Nanobody substitutions at a tryptophan-bearing surface of 7-cyano-7-deazaguanine synthase

A helical tryptophan, with a second one turn away, marks the site considered here on the target, 7-cyano-7-deazaguanine synthase from Planctomycetota. The binder is a nanobody (VHH). Every gain, loss or unchanged result below is estimated by computation, as is every structure, and none is measured.

Target sequence: MHGTKLNQNDSSVAVLLSGGLDSSLMLAKLVEDGRCVAPLYVRSGLFWEQAELAAVRRILAWFADRVRPLAILELPVRDIYGDHWSLTGEQIPDADSPDEAVFLPGRNLLLLVKAGLWCRQQGVPFLALGILDTNPFADASEEFLRTVETALNLYGDPPLQIIRPLQGVSKTEWMKWGQRWPLHETFSCIAPMDGLHCGGCNKCAERRRAFREAGIPDLTRYASDLDGKSVSPA

Starting nanobody: QLQLVESGGGLVQAGGSMRLSCAASGTSSFNVMGWHRQAPGKQRELVAKIALVAPNYDDSVKGRFTISRDNTKNTVYLQMNSLKVEDTAVYYCAARDYLLGPGLYWGQGTQVTVSS

Predicted starting complex, target first:
Amino acid sequence: MHGTKLNQNDSSVAVLLSGGLDSSLMLAKLVEDGRCVAPLYVRSGLFWEQAELAAVRRILAWFADRVRPLAILELPVRDIYGDHWSLTGEQIPDADSPDEAVFLPGRNLLLLVKAGLWCRQQGVPFLALGILDTNPFADASEEFLRTVETALNLYGDPPLQIIRPLQGVSKTEWMKWGQRWPLHETFSCIAPMDGLHCGGCNKCAERRRAFREAGIPDLTRYASDLDGKSVSPA
Amino acid sequence: QLQLVESGGGLVQAGGSMRLSCAASGTSSFNVMGWHRQAPGKQRELVAKIALVAPNYDDSVKGRFTISRDNTKNTVYLQMNSLKVEDTAVYYCAARDYLLGPGLYWGQGTQVTVSS
């Protein structure tokens, strides 16, 4: 029986998606470059997970049949995070909070180990993260990524390479390039209101700033902008 | 295997024009392509680069040189107008390939000689 070429994974790129601007622009770049893309989403029980996953599905629809079906991985973290704000939704960092306040303990390590093992199990040779050059966190450094890559490759063959497709280009230029897609369909909020961006959290402030700095109209619907109007459940 | 192949160099009189081309073999995994040059006895220096939408130029060539990119051919071009003797150098194509890491990848170079 003749099979299809759909299961040849030797040039495939797995893409960790968060539904935000960076991961969505990375996805668009890889599709436009003609890569065979395997999209991944990791469920950890985060407070905004339902809105985030809905956004991931919207963004994948931009590309229809040009990506593989979404793979959803499970990685519960309550036994490590306890009652952390990212699981409970209590005391969510606001627009005035420093960016360090939204740091999730060990998040990139957890994601890379789970997704990296999936890649190795599936024979996918590349795992992509939407990390920009300006990311200051230690778990986004080249040293960190190479260390995790080395650990995953000690597990056996075939080798896995962790890649950063957004490297070398500013977020502003990525957004200008990507405005041919409906960027307002991406999701950045950590305190969603009926599936909408709340408008007041640290990540909503970052989002507004990103659109402003790129000179692109922000068509995002923010719950805070709908004051005095009827807001239906998502 | 990645290869960057420059073409279009040669001898030209001052005030003249010349167009350089650089073709990249393989898949389209470059975010940034550009041109550097090395004059005799000098260090290699950036001339122009182009990423997704906007070119960037060294001050010494602004208004005289134009970089452009044809993504369908994986090719970057450098149009050099109003050439000066001080533009004499070996011109190198450079690219950043996200599959091969953060470093720049280089072509073999093409000589540009501007005579007075």
């Amino acid at each position: 029986m003749h099979g299809t070429k759909l299961n040849q994974n030797d040039s495939s790129v797995a893409v960790l998606l968060s539904g935000g601007l960076d991961s969505s622009l990375m996805l668009a770049k890889l599709v436009e470059d003609g890569r065979c893309v395997a999209p991944l989403y990791v469920r950890s029980g985060l407070f905004w997970e339902q809105a985030e996953l809905a956004a991931v599905r919207r963004i994948l629809a931009w590309f229809a049949d040009r990506v593989r079906p979404l793979a959803i991985l499970e990685l519960p973290v309550r036994d490590i995070y306890g009652d952390h704000w990212s699981l409970t939704g209590e005391q969510i960092p606001d627009a005035d909070s420093p960016d360090e306040a939204v740091f999730l303990p060990g998040r990139n390590l957890l994601l890379l180990v789970k997704a990296g093992l999936w890649c190795r199990q599936q024979g996918v040779p590349f795992l992509a993260l939407g990390i920009l050059d300006t990311n200051p966190f230690a778990d986004a450094s080249e040293e960190f990524l190479r260390t995790v890559e080395t650990a995953l490759n000690l597990y056996g063959d075939p080798p896995l390479q962790i890649i950063r497709p957004l490297q070398g280009v500013s977020k502003t230029e990525w957004m200008k390039w990507g405005q041919r897609w409906p960027l307002h369909e991406t999701f950045s909020c950590i305190a969603p209101m009926d599936g909408l961006h709340c408008g007041g959290c640290n990540k909503c402030a970052e989002r507004r700033r990103a659109f402003r700095e790129a000179g692109i109209p922000d068509l995002t619907r923010y719950a805070s902008d709908l004051d005095g109007k009827s807001v239906s459940p998502a | 295997q990645l290869q960057l192949v420059e073409s279009g160099g040669g001898l030209v009189q001052a005030g003249g024009s010349m167009r350089l081309s650089c073709a990249a073999s393989g898949t389209s995994s470059f975010n940034v392509m550009g041109w550097h040059r090395q004059a005799p006895g000098k260090q290699r220096e950036l001339v122009a680069k182009i990423a997704l939408v906007a070119p960037n130029y060294d001050d010494s060539v602004k208004g005289r040189f134009t970089i452009s990119r044809d993504n369908t051919k994986n090719t970057v071009y450098l149009q050099m107008n109003s050439l000066k003797v001080e533009d004499t150098a070996v011109y190198y194509c450079a690219a950043r390939d996200y599959l091969l890491g953060p470093g720049l990848y280089w072509g073999q170079g093409t000589q540009v000689t501007v005579s007075s």

Numbering runs sequentially along each chain and follows no antibody scheme. In the starting design, which is the first lead, binder L52 in CDR2 lies against the target tryptophans W174 and W177. In CDR1, N31 hydrogen-bonds to the backbone of target P165 and Q167. In CDR3, Y98 rests on target L30, D33, I163 and P165, and L99 on target F126.

The first mutant, A51R/L52F/A54H, ranks far lower than the start. Originally, A51 grazes target V169 and E173, L52 meets the tryptophans, and the backbones of L52 and A54 bond to target E173. The mutant cannot be placed reliably, so crowding by three larger side chains is only an inference.

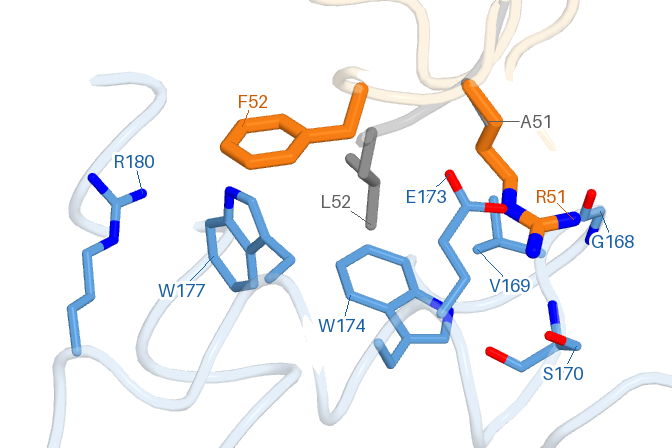
L52F and A51R, overlaid on the earlier pose near target V169, E173, W174 and W177, with old side chains gray, new ones orange and target residues blue. In every panel, a dashed line is a polar contact in that particular model; the discussion ignores those that don't recur across predictions.

V32I/V53D/A54V is expected to enhance affinity greatly and becomes the current lead. I32 packs against target G168 and V169, which valine only brushed. D53 keeps the contact with target W177 and adds a salt bridge to R180, while V54 rests against target E173 and K176. The CDR2 backbone gives up its bonds to target E173, and the F30 backbone gains one to target K29. Charge pairing and fuller packing plausibly help, though their shares cannot be separated.

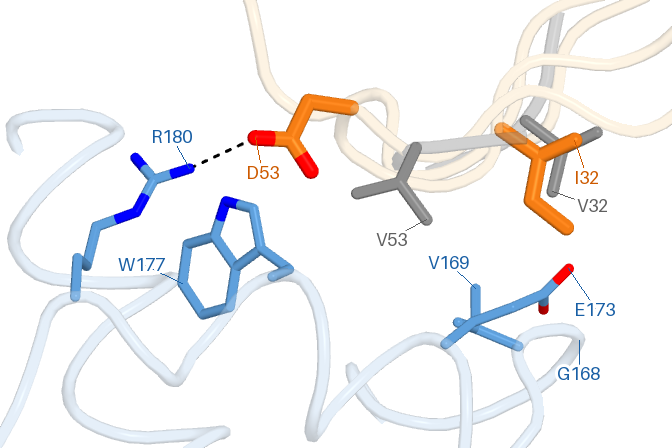
V53D and V32I with target G168, V169, E173, W177 and R180.

With L52M/R96Q/Y98R, the design ranks much lower, and no dependable pose emerges. In the current lead, L52 meets the tryptophans, R96 bonds to the backbone of target R164 and Q167, and Y98 covers target L30, I163 and P165 while bonding to D33. Arginine may suit that largely nonpolar patch poorly, but any of the substitutions could be responsible.

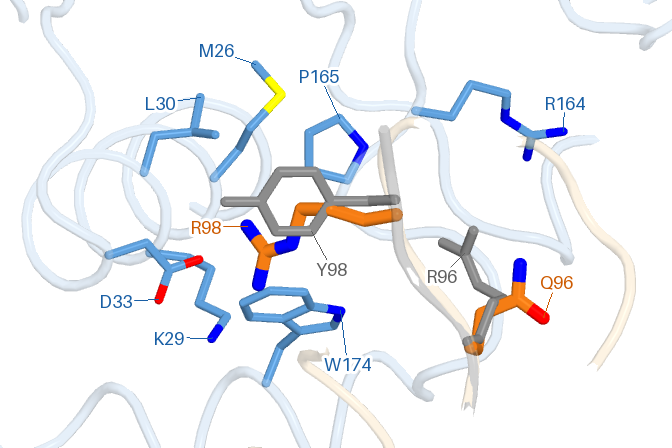
Y98R and R96Q, overlaid on the earlier pose near target L30, D33, R164 and P165.

I32M/D53E leaves the ranking essentially unchanged and is not retained. M32 loses isoleucine's packing, and E53 stays against target W177 without the bridge to R180. The contacts do not explain why these losses cost so little.

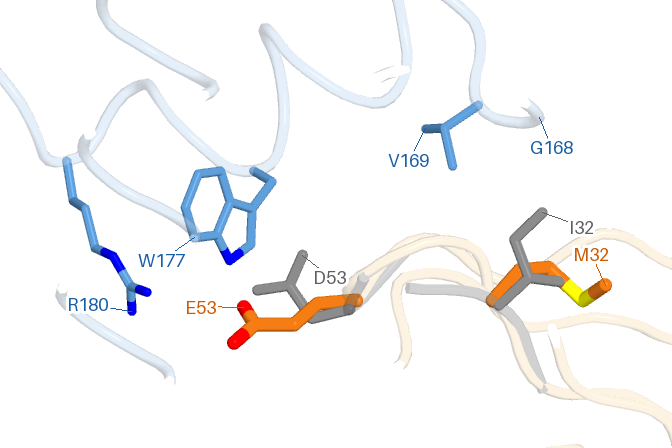
D53E and I32M with target G168, V169, W177 and R180.

The mutant I32V/A51S also ranks about level with the current lead, which stands. S51 keeps alanine's packing against target V169 and E173 and adds a hydrogen bond to the glutamate, while V32 draws back from target G168 and V169. The effects may cancel, or both may be small.

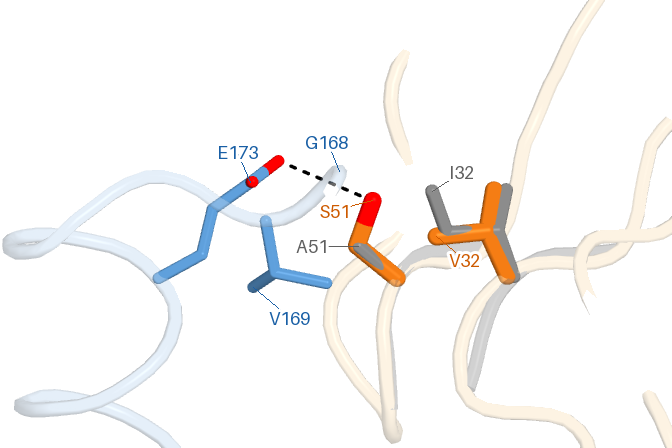
A51S and I32V beside target G168, V169 and E173.

T27V/L99W/G101M has little effect on predicted affinity and is set aside. V27 loses threonine's contact with target Q8, W99 meets target R35, F126 and I163 as leucine did, and position 101 makes no lasting contact either way. The pose shifts, with binder Y98 trading target L30 and its bond to D33 for Q167 and G168. A large ring thus appears tolerable at position 99.

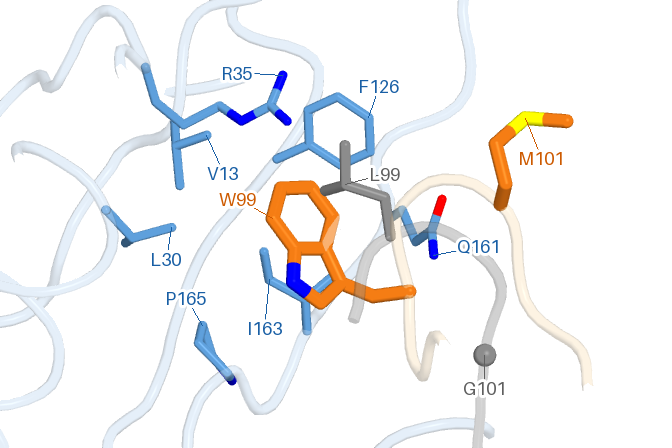
L99W and G101M with target R35, F126, Q161 and I163.

V54H/D97S/L99Y is expected to reduce affinity sharply. H54 loses valine's hold on target E173 and K176, and neighbouring A51 and D53 also lose packing. S97 only skims target Q167, where aspartate had no stable partner. Y99 still covers target F126 and I163 but lacks the R35 contact and the backbone bond to Q161. Both CDR2 and CDR3 seem to be less well seated.

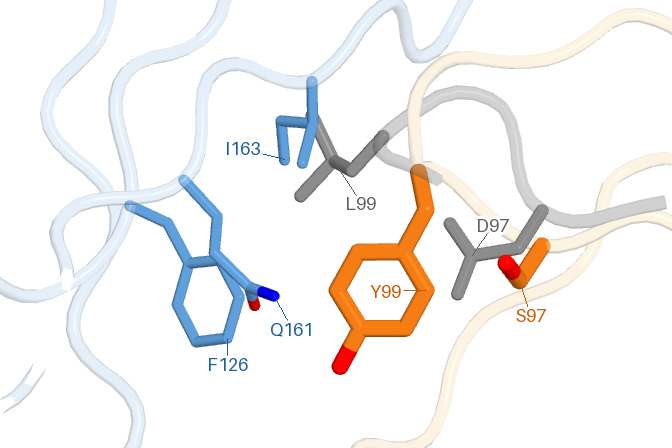
L99Y and D97S near target F126, Q161 and I163, with the old binder overlaid on the new pose.

D53W/D97L ranks far below the current lead and yields no trustworthy pose. D53 had touched target W177 and paired with R180, whereas D97 had no persistent target contact. Bulk at position 53 is a plausible cause, although D97 could matter to the shape of CDR3.

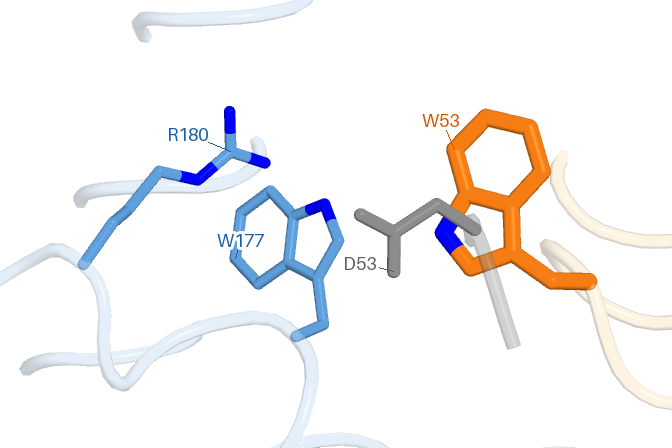
D53W with target W177 and R180.

I32V/V54L ranks higher, and both substitutions are carried forward. L54 lies against target E173 and K176 as valine did, while V32 again only brushes target G168 and V169. Packing of A51 against target E173, and of D53 against target W177, is lost. Leucine may better cover the aliphatic stems of its two charged partners, but the contacts alone do not account for the gain.

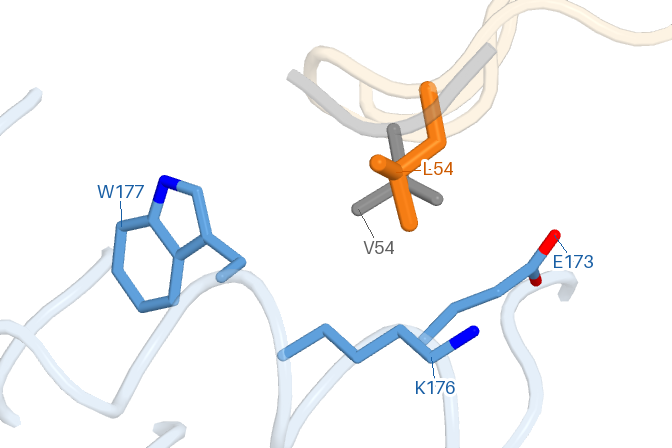
V54L with target E173, K176 and W177.

A reduction in affinity is expected for S28E/N31H/L54V. E28 forms a salt bridge with target R35 where serine had no partner, and binder K49 and N56 gain polar contacts with target E173. However, H31 exchanges asparagine's contacts with target P165 and W174 for Q167 and V169, and position 54 keeps its partners with a shorter side chain. The added salt bridges evidently do not ensure a better design.

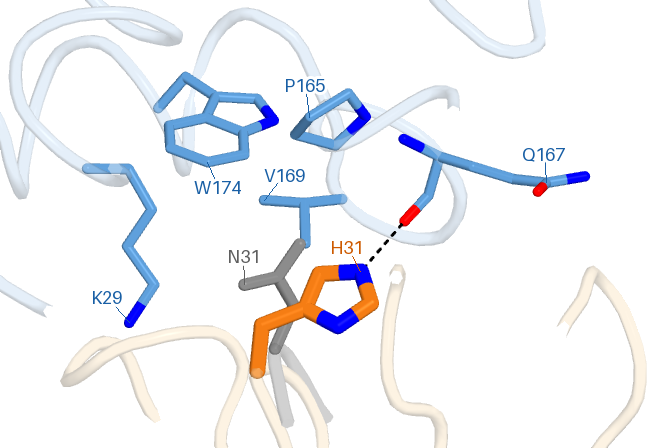
N31H among target K29, P165, Q167, V169 and W174.

L52V/D53M ranks much lower, with no reliable placement. The substitutions shorten the leucine that spans target K29, V169, W174 and W177 and remove the charge that pairs with target R180. Either could unseat CDR2.

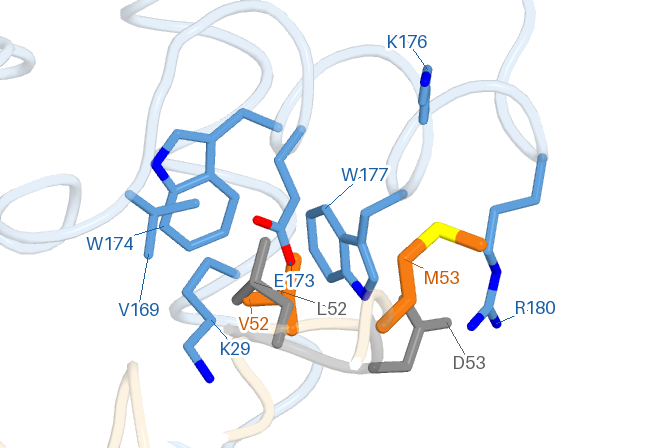
L52V and D53M with target K29, V169, W174, W177 and R180.

S28T/F30I is expected to enhance affinity and takes over as the current lead. T28 hydrogen-bonds to the backbone of target D33, which serine did not, and binder N56 gains a bond to target E173. I30, like phenylalanine, scarcely reaches target K29. The two β-branched residues may steady CDR1, though neither is tested alone.

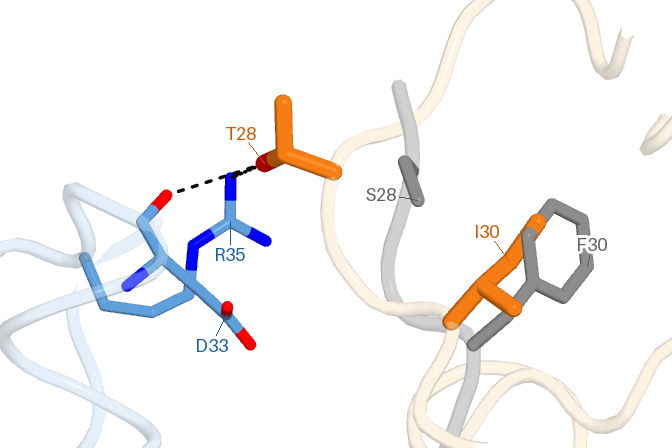
S28T and F30I near target D33 and R35.

T28I/N31R ranks lower. I28 touches target N9 and D33 but has no hydroxyl to keep threonine's bond. R31 retains the bond to target P165, loses that to Q167, and pairs with target D33 while approaching the positive K29. Binder Y98 meanwhile loses its hold on D33. Repulsion and competition for the aspartate may outweigh the new salt bridge.

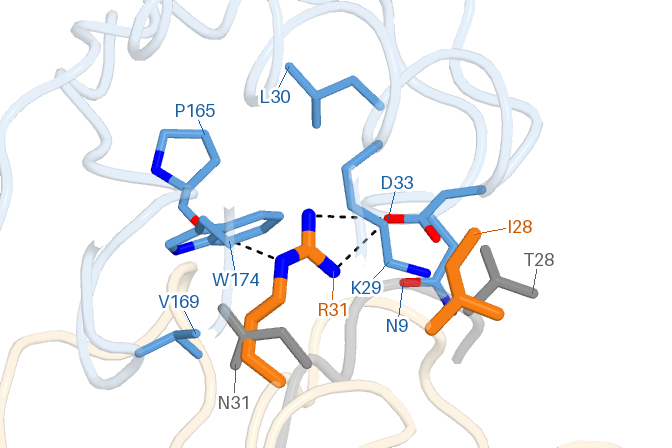
N31R and T28I with target N9, K29, D33, P165 and W174.

For N31H/L52W, a large reduction in affinity is predicted. H31 preserves both bonds to the target backbone, and W52 adds target L25, M26, P165 and L166 to leucine's partners, while T28 loses its bond to target D33. The richer contacts do not explain the fall, though the indole may be too large to fit without strain.

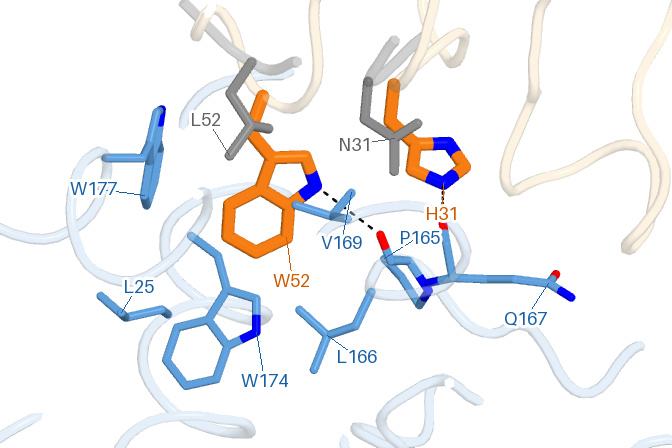
L52W and N31H with target L25, P165, L166, Q167, W174 and W177.

N31I/Y98W/P102S ranks far lower than the current lead. I31 lies against target K29, V169 and W174 but cannot make asparagine's hydrogen bonds. W98 stays on target L30 and P165 and gains a backbone bond to R164, but loses the bond to D33. S102 gives up a marginal contact with target Q167. The loss of polar anchors is a reasonable explanation.

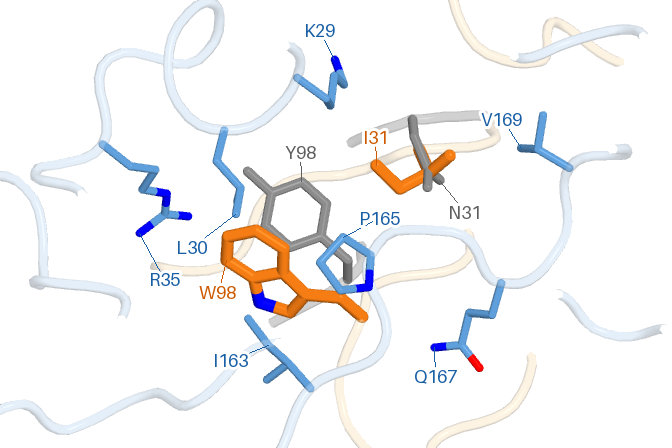
Y98W and N31I with target K29, L30, R35, I163, P165 and Q167.

The best design overall is therefore the S28T/F30I mutant, which also carries V53D and A54L relative to the start and ranks far above it. Its interface is predicted with confidence.

Final nanobody: QLQLVESGGGLVQAGGSMRLSCAASGTTSINVMGWHRQAPGKQRELVAKIALDLPNYDDSVKGRFTISRDNTKNTVYLQMNSLKVEDTAVYYCAARDYLLGPGLYWGQGTQVTVSS

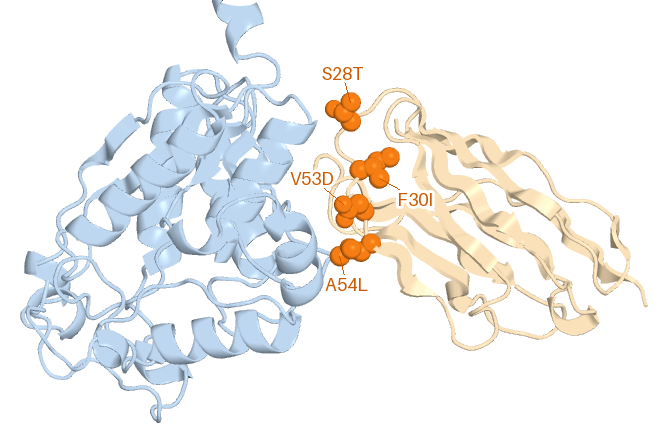
The final complex, with the target pale blue, the binder pale orange and the side chains that differ from the start as orange spheres.

The predictions favor an interface carried by all three loops, although each preference is inferred from combined substitutions. In CDR2, they favor leucine at position 52 against target W174 and W177, an acidic residue at 53 near target R180, and an aliphatic residue at 54, preferably leucine, against target E173 and K176, with position 51 kept small. In CDR1, T28 and N31 supply compact hydrogen-bonding groups for the target backbone. In CDR3, Y98 offers a ring for target L30 and P165 and a hydroxyl for D33, while leucine or tryptophan at 99 covers target F126 and I163. The predictions disfavor mutants that replace L52, N31 or Y98, put a large nonpolar residue at 53 or place histidine at 54, even when new contacts appear.